Interviewer: Which surface does this nanobody cover on its target, a META domain-containing protein from Ponticoccus?

The target sequence is: MRYLVLVAGLAVAGCGAQPETIPGLWQIETLDGEAFAARATVDLSEPGRISGKAPCNGYFGSREGTLPALDLGPIASTQMACPDLSDEGRFFERLEAMTSAVEEGGKLVLSDGAGGGMVFVPAPAE

The starting nanobody is: QVQLVESGGGLVQAGDSLRLSCAASGLTASIDFVGWFRQAPGREREFVASIEMKNGYTYGTDSVKGRFAISRDNAKNTMYLQMNSLKPEDTAVYYCAAFDGPGRGALYEYWGQGTQVTVSS

Folding the sequences together gives this model.
Amino acid sequence: MRYLVLVAGLAVAGCGAQPETIPGLWQIETLDGEAFAARATVDLSEPGRISGKAPCNGYFGSREGTLPALDLGPIASTQMACPDLSDEGRFFERLEAMTSAVEEGGKLVLSDGAGGGMVFVPAPAE
Amino acid sequence: QVQLVESGGGLVQAGDSLRLSCAASGLTASIDFVGWFRQAPGREREFVASIEMKNGYTYGTDSVKGRFAISRDNAKNTMYLQMNSLKPEDTAVYYCAAFDGPGRGALYEYWGQGTQVTVSS
């Protein structure tokens, strides 16, 4: 008699301690430690998605993983010409490099794992 | 080489529907998005809707939300834009596009020849 004992590793179902979203709309305050002059927002309130308004254009994209890990896919933008396109380019370039997102002290803090980051505050409601 | 061919444009009345098709060939896995832009006379080309190639997620601009729906048939390499409740403001040349996002290395950008959509009041 031979038994092939298949030990199926039961994944321990963690209760929802790992958030899939961060609620609210967030407005940028600093980029890599410097005040960011243009308005820009980020919205992480929908699972698997990121969206917001860059300095000129609306944008949207996908994200994978479980927060605080932030694994962004490519971002689509509305691609309108505008005077603030250099600020918008910086915003997108830095946003796409971020690898973590945490809410701390009433702020949303994105980090690239190399000492760079983006700090957001709650966007004005209504 | 990527080639994109639109069809389905035409003249319709306000409130009508149209379905645009985009037959694509030569698409590679490295292209981020396929989608639709439009350009009305005297205006800049504007984004309408897109599909992210890796995951099938769709995106659409606010002015067409609830009226336009983008979809694709991956087996046929064909993308569709269903346009409902058309308004005169939707009058434009509609372009199918395959493109990368605006981040670093966003070098791919292919366009079809365009198809005219005219919505009379």
């Amino acid at each position: 008699m031979r038994y092939l004992v298949l030990v199926a590793g039961l994944a321990v179902a963690g209760c929802g301690a790992q958030p899939e979203t961060i609620p609210g709309l967030w407005q940028i305050e600093t980029l890599d430690g410097e005040a960011f002059a243009a308005r820009a927002t980020v919205d992480l309130s929908e699972p698997g998605r990121i969206s917001g308004k860059a300095p000129c254009n609306g944008y949207f994209g996908s994200r994978e993983g479980t927060l605080p890990a932030l694994d962004l896919g490519p971002i689509a933008s509305t691609q309108m010409a505008c005077p603030d396109l250099s600020d918008e380019g910086r915003f997108f370039e830095r946003l796409e490099a971020m690898t973590s997102a945490v809410e701390e002290g009433g702020k949303l803090v994105l980090s690239d794992g190399a000492g760079g980051g983006m700090v957001f505050v709650p966007a004005p409601a209504e | 080489q990527v080639q994109l061919v639109e069809s389905g444009g035409g003249l319709v009345q306000a409130g009508d529907s149209l379905r645009l098709s985009c037959a694509a060939s030569g698409l590679t896995a490295s292209i981020d998005f396929v989608g639709w832009f439009r350009q009305a006379p005297g205006r800049e080309r504007e984004f309408v809707a897109s599909i992210e190639m890796k995951n099938g997620y769709t995106y659409g601009t606010d002015s067409v939300k609830g009226r336009f729906a983008i979809s694709r048939d991956n087996a046929k390499n064909t993308m569709y834009l269903q346009m409902n409740s058309l308004k005169p403001e939707d009058t434009a040349v509609y372009y199918c596009a395959a493109f990368d996002g605006p981040g670093r290395g966003a070098l791919y950008e292919y366009w079809g020849q365009g198809t005219q959509v005219t919505v009379s009041s």

Designer: It covers the target's strand residues Arg49 and Phe60 to Ser62, the loop around Pro74 and Ala76, and helical Phe92. All structures and binding outcomes here are computational estimates, not measurements. Numbering is sequential along each chain, without an antibody scheme. Mutated residues are always the binder's, and their contact partners the target's.

Interviewer: What happens with Phe33 to Ala and Arg104 to Leu?

Designer: Phe33, in CDR1, lies against Pro74, Ile75 and Ala76; Arg104, in CDR3, grazes Glu96. Predicted binding is far weaker, with no reliable pose. Losing the ring probably matters, although neither mutation is isolated.

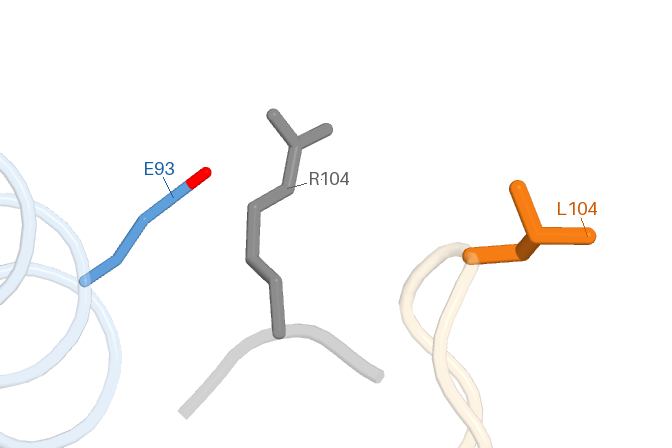
Arg104 to Leu near target Glu93 on the earlier pose, with the old side chain gray, the new orange and target residues blue. The close-ups each come from a single predicted structure, whose polar contacts are dashed; the text counts only contacts that most of the models share.

Interviewer: And Asp32 to Tyr with Tyr59 to Asp?

Designer: Asp32 touches Pro74. Tyr59, in CDR2, covers Phe60 and Gly61 and hydrogen-bonds to Ser62's backbone. This mutant is expected to be a much weaker binder. In a different pose, Tyr32 meets Phe60 and Asp59 forms salt bridges with Arg39 and Lys53. A carboxylate probably suits the original aromatic patch poorly.

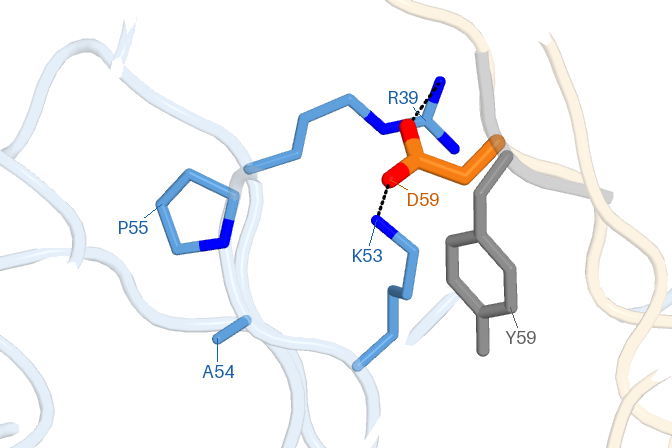
Tyr59 to Asp on the new pose, with target Arg39 and Lys53.

Interviewer: What about Tyr59 to Leu, Pro102 to Tyr and Arg104 to Ser?

Designer: Tyr59 covers the strand, Pro102 touches Phe92, and Arg104 skims Glu96. Predicted binding weakens sharply. No dependable pose emerges to show why.

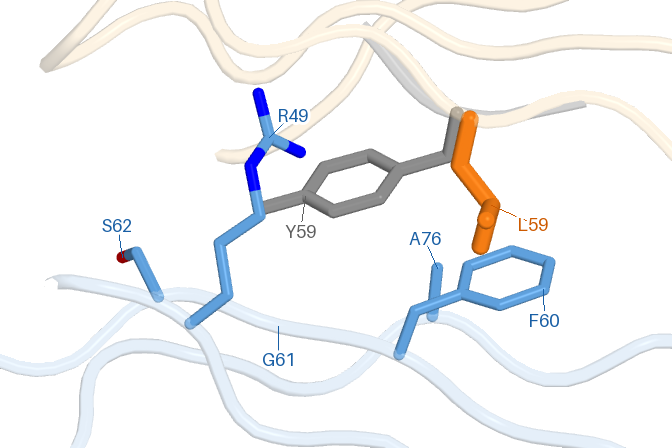
Tyr59 to Leu on the earlier pose, with target Phe60 and Gly61.

Interviewer: Pro102 to Ala and Ala106 to Arg?

Designer: Pro102 rests on Phe92, while Ala106 has no steady partner. Predicted binding is stronger, making this the incumbent, the design that later mutants build on and are compared with. The pose shifts: Ala102 lets go, while Arg106 meets Phe92, makes a backbone hydrogen bond to Ser77 and a salt bridge with Glu96. Arginine's long stem and charged tip plausibly suit this aromatic, acidic helix.

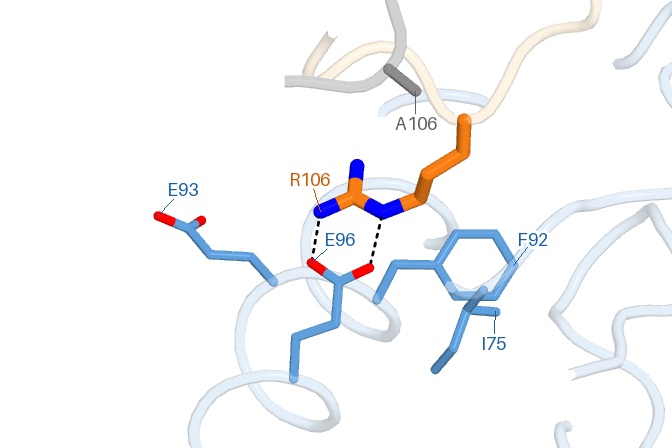
Ala106 to Arg on the new pose, with target Phe92 and Glu96.

Interviewer: How about Asp32 to Trp, Phe33 to Trp and Arg106 to Ile?

Designer: Asp32 and Phe33 share Pro74, and Arg106 pairs with Glu96. Modelled binding is weaker. In a shifted pose, Trp32 keeps Pro74, Trp33 leaves it, and Ile106 loses the salt bridge. Either loss could contribute.

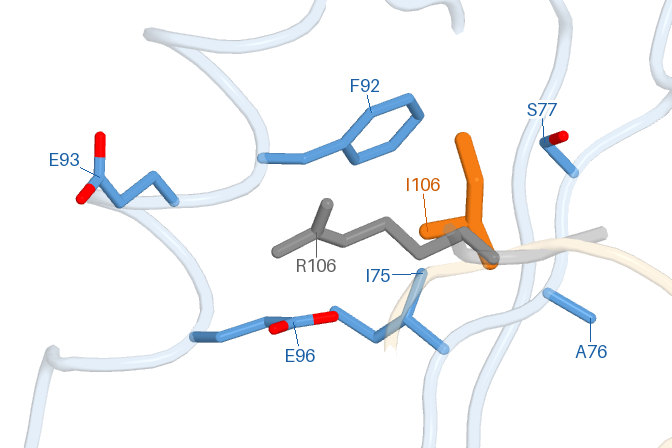
Arg106 to Ile, with target Ser77, Phe92 and Glu96.

Interviewer: Phe99 to Leu, Gly101 to Pro and Tyr108 to Phe?

Designer: Both CDR3 rings touch Ala76, Tyr108 makes a backbone hydrogen bond to Gln79, and Gly101 has no stable contact. The mutant is expected to be a stronger binder and becomes the incumbent. Leu99 and Phe108 keep Ala76, while binder Phe33 and Arg106 gain Ile75 and binder Phe37 gains Thr78. Pro101 stays off the target but may stiffen the loop.

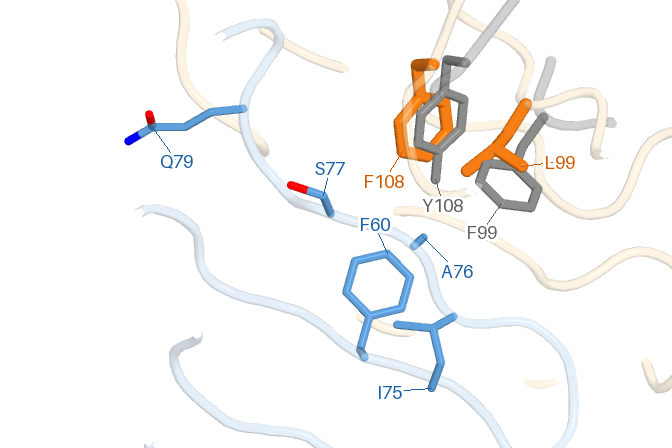
Tyr108 to Phe and Phe99 to Leu, with target Ala76 and Gln79.

Interviewer: What of Phe33 to Tyr, Ser50 to Glu, Tyr57 to Leu and Phe108 to Asp?

Designer: Phe33 and Ser50 touch Phe60; Tyr57 spans Gly48, Arg49 and Ser62; Phe108 meets Ala76. Predicted binding is far weaker, and the pose is uncertain. Placing two acids against nonpolar surface is a plausible cost.

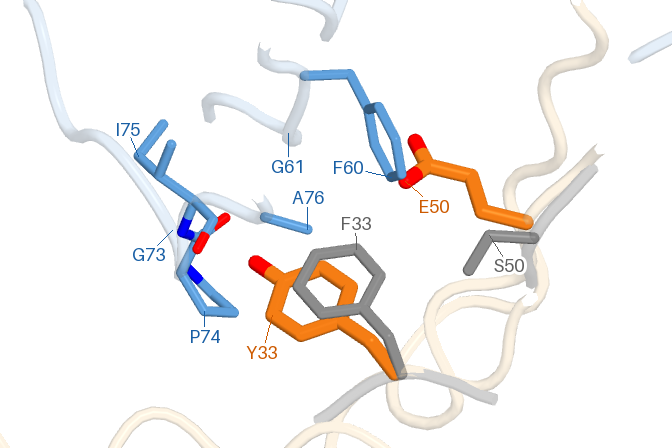
Phe33 to Tyr and Ser50 to Glu on the earlier pose, with target Phe60 and Pro74.

Interviewer: Asp32 to Ala, Val34 to Leu, Gly103 to Arg and Gly105 to Tyr?

Designer: Only Asp32 has a steady contact, with Pro74. Predicted binding strengthens, and all four carry forward. Ala32 retains Pro74, which binder Pro101 now also reaches; the other three remain without partners. Removing charge beside the target's proline may help, but the contacts explain little.

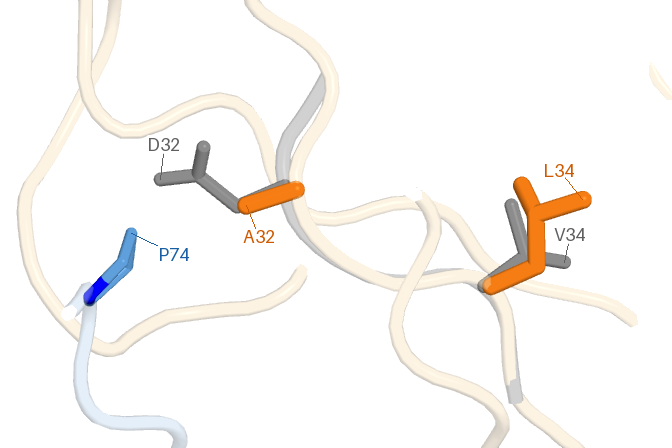
Asp32 to Ala and Val34 to Leu, with target Pro74.

Interviewer: And Phe33 to Tyr, Tyr57 to Trp and Leu107 to Gly?

Designer: Phe33 touches Phe60, Pro74 and Ala76, Tyr57 spans Gly48, Arg49 and Ser62, and Leu107 meets Gln79. Computed binding is weaker. Tyr33 adds a hydrogen bond to Pro74's backbone, but Trp57 loses Ser62, Gly107 scarcely reaches Gln79, and binder Phe108 leaves Ala76. Glycine may loosen CDR3.

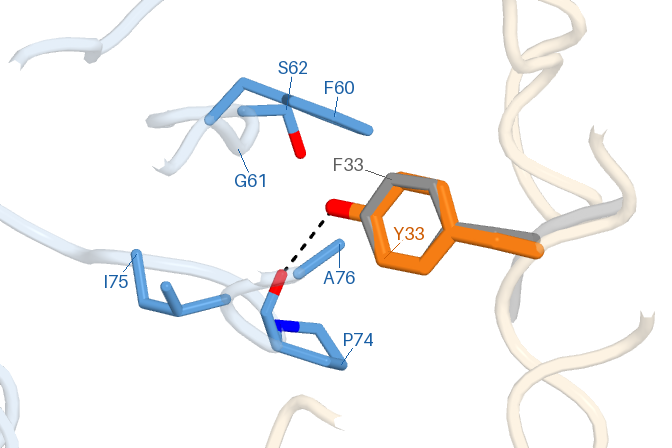
Phe33 to Tyr, with target Phe60, Pro74 and Ala76.

Interviewer: Arg106 to Asn with Leu107 to Phe?

Designer: Arg106 engages Ile75, Ser77, Phe92 and Glu96; Leu107 leans on Gln79. Predicted binding is essentially unchanged, so the incumbent stays. Both replacements keep those partners, with Asn106 hydrogen-bonding to Glu96 and Ile75's backbone. These bonds may compensate for the salt bridge.

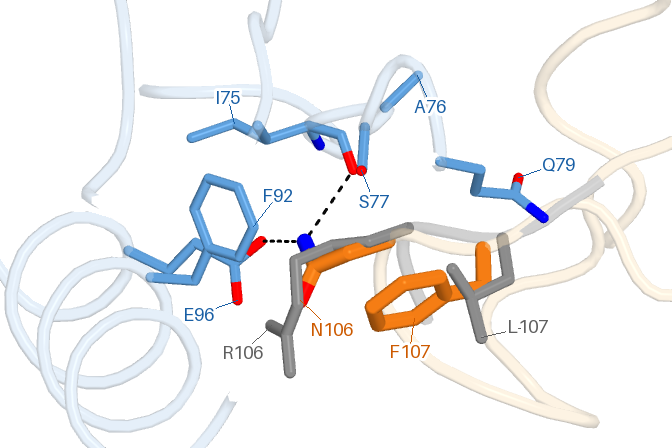
Arg106 to Asn and Leu107 to Phe, with target Gln79 and Glu96.

Interviewer: What about Ala32 to Gly, Ser50 to Ala and Leu99 to Ile?

Designer: The originals touch Pro74, Phe60 and Ala76, respectively. A weaker binder is expected. Ala50 and Ile99 keep their partners, while Gly32 loses Pro74, suggesting that even a methyl group is useful there.

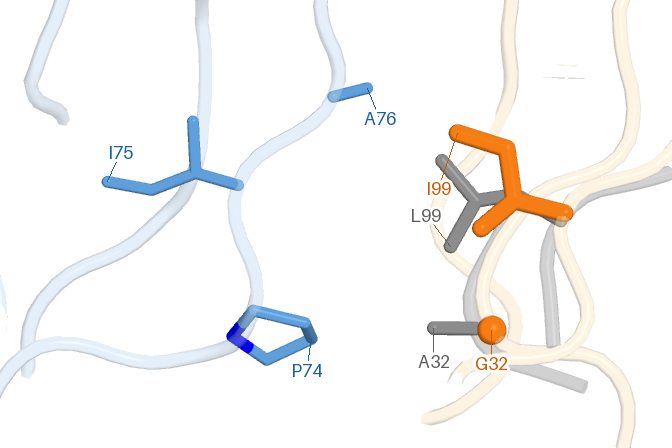
Leu99 to Ile and Ala32 to Gly, with target Pro74 and Ala76.

Interviewer: Ala32 to Tyr, Phe33 to Asp, Tyr59 to Phe and Leu99 to Ile?

Designer: Together these residues cover Phe60, Pro74 and Ala76, and Tyr59 now hydrogen-bonds to Gly61's backbone. Predicted binding is much weaker, without a trustworthy pose. Replacing Phe33's ring with a charge is one likely cause.

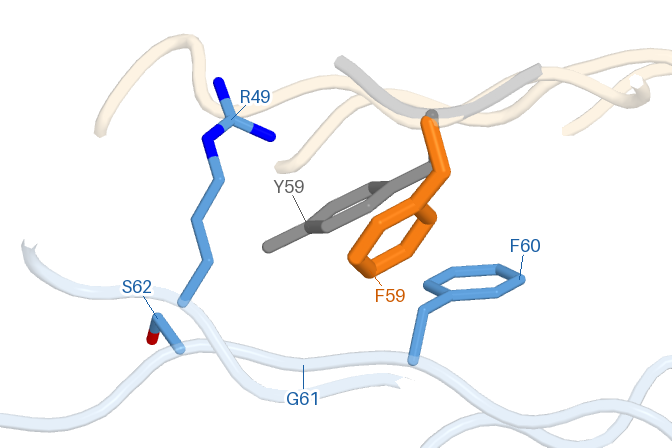
Tyr59 to Phe on the earlier pose, with target Phe60 and Gly61.

Interviewer: How about Glu52 to Ser, Tyr59 to Phe, Pro101 to Ile and Phe108 to His?

Designer: Glu52 hydrogen-bonds to Ser62 and Tyr59 to Gly61; Pro101 touches Pro74, and Phe108 both Ala76 and Gln79. Binding is predicted to be far weaker. No pose is convincing, so blaming lost hydrogen bonds along the strand remains a guess.

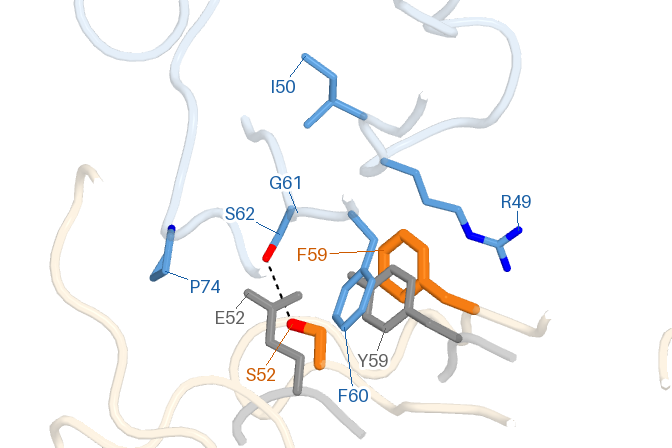
Tyr59 to Phe and Glu52 to Ser, with target Gly61 and Ser62.

Interviewer: Ser50 to Ala, Glu52 to Arg, Arg106 to Tyr and Leu107 to Pro?

Designer: Their partners include Phe60, Ser62, Glu96 and Gln79, respectively. This mutant is expected to bind much more weakly. Arg52 moves to Pro74, and both it and binder Asn55 lack the Ser62 bond. Tyr106 trades the salt bridge for a hydrogen bond, as Asn106 does without an overall penalty, so the Ser62 losses look more suspect.

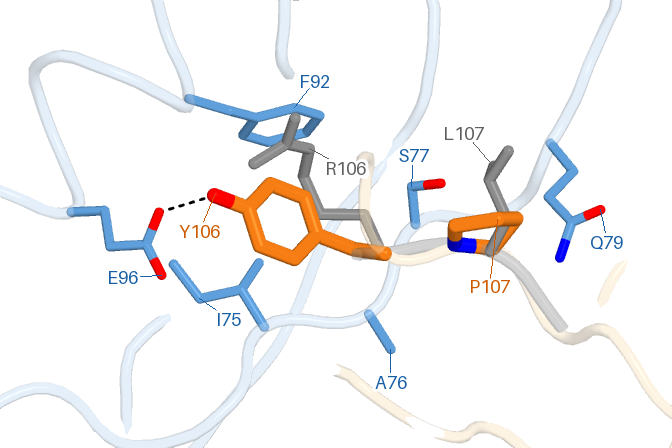
Arg106 to Tyr and Leu107 to Pro, with target Gln79, Phe92 and Glu96.

Interviewer: And Phe33 to Tyr, Lys54 to Arg, Leu107 to Trp and Phe108 to Leu?

Designer: Phe33 bridges Phe60 and Pro74, Lys54 forms a salt bridge with Glu64, and Leu107 and Phe108 share Gln79. Predicted binding weakens greatly. Arg54 loses the salt bridge, Trp107 and Leu108 leave Gln79, and binder Arg106 loses its Ser77 backbone bond. CDR3 probably sits less well.

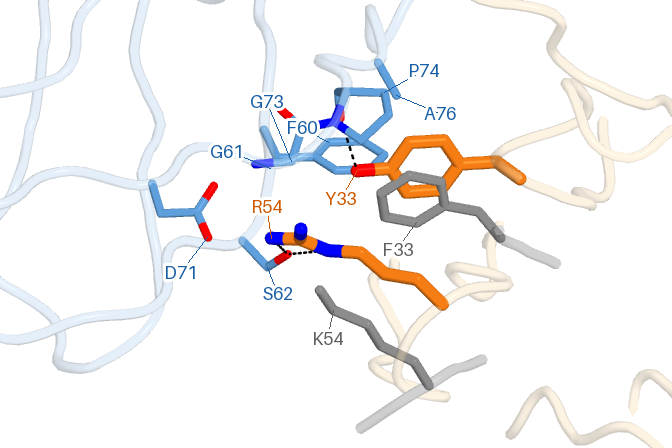
Phe33 to Tyr and Lys54 to Arg, with target Ser62 and Pro74.

Interviewer: Phe33 to Tyr, Tyr57 to Asn, Pro101 to Leu and Leu107 to Phe?

Designer: Phe33 and Pro101 share Pro74, Tyr57 spans Gly48, Arg49 and Ser62, and Leu107 meets Gln79. Predicted binding is about the same, leaving the incumbent in place. Leu101 and Phe107 keep their partners, while Asn57 retains only Arg49. Tyr33's added bond to Pro74's backbone may offset that loss.

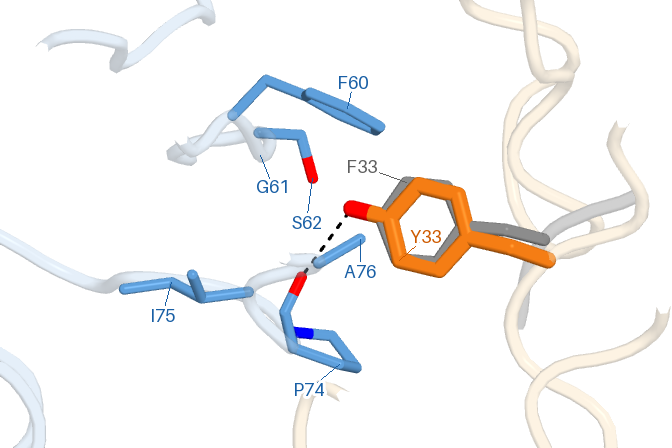
Phe33 to Tyr, with target Phe60, Pro74 and Ala76.

Interviewer: Which design is best overall?

Designer: The incumbent carrying Ala32, Leu34, Leu99, Pro101, Ala102, Arg103, Tyr105, Arg106 and Phe108. Its interface is confidently modelled, and its predicted binding is far stronger than the starting nanobody's.

Its sequence is: QVQLVESGGGLVQAGDSLRLSCAASGLTASIAFLGWFRQAPGREREFVASIEMKNGYTYGTDSVKGRFAISRDNAKNTMYLQMNSLKPEDTAVYYCAALDPARRYRLFEYWGQGTQVTVSS

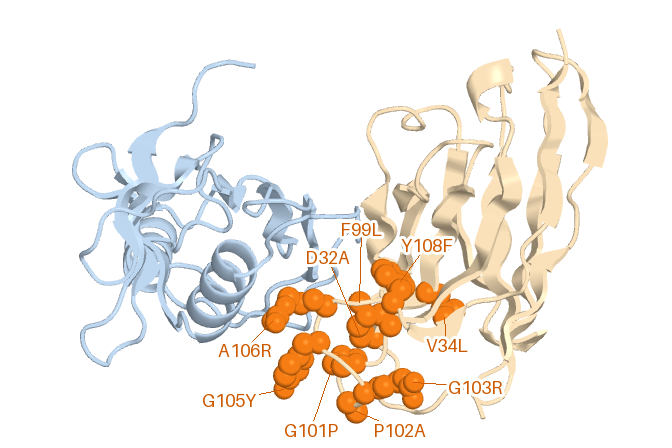
The final complex, target pale blue and binder pale orange, with side chains that differ from the start as orange spheres.

Interviewer: What does this target want from a binder?

Designer: Because mutations come in groups, individual roles are inferred. The predictions favor aromatic rings around target Phe60, supplied by binder Phe33, Tyr59 and framework Phe47. They favor nonpolar cover for the target's loop: Ala32 and Pro101 on Pro74, Leu99 and Phe108 on Ala76, and Leu or Phe at 107 against Gln79.

Polar contacts complete the interface. Binder Glu52 and Asn55 bond to target Ser62, and binder Lys54 pairs with Glu64. Binder position 106 suits Arg, or apparently Asn, reaching Phe92 and Glu96 while its backbone holds Ser77.

The predictions argue against replacing Tyr59, removing the ring at 33, putting acids at 33, 50 or 108, trimming 32 or 107 to glycine, and giving up the hydrogen bonds to target Ser62.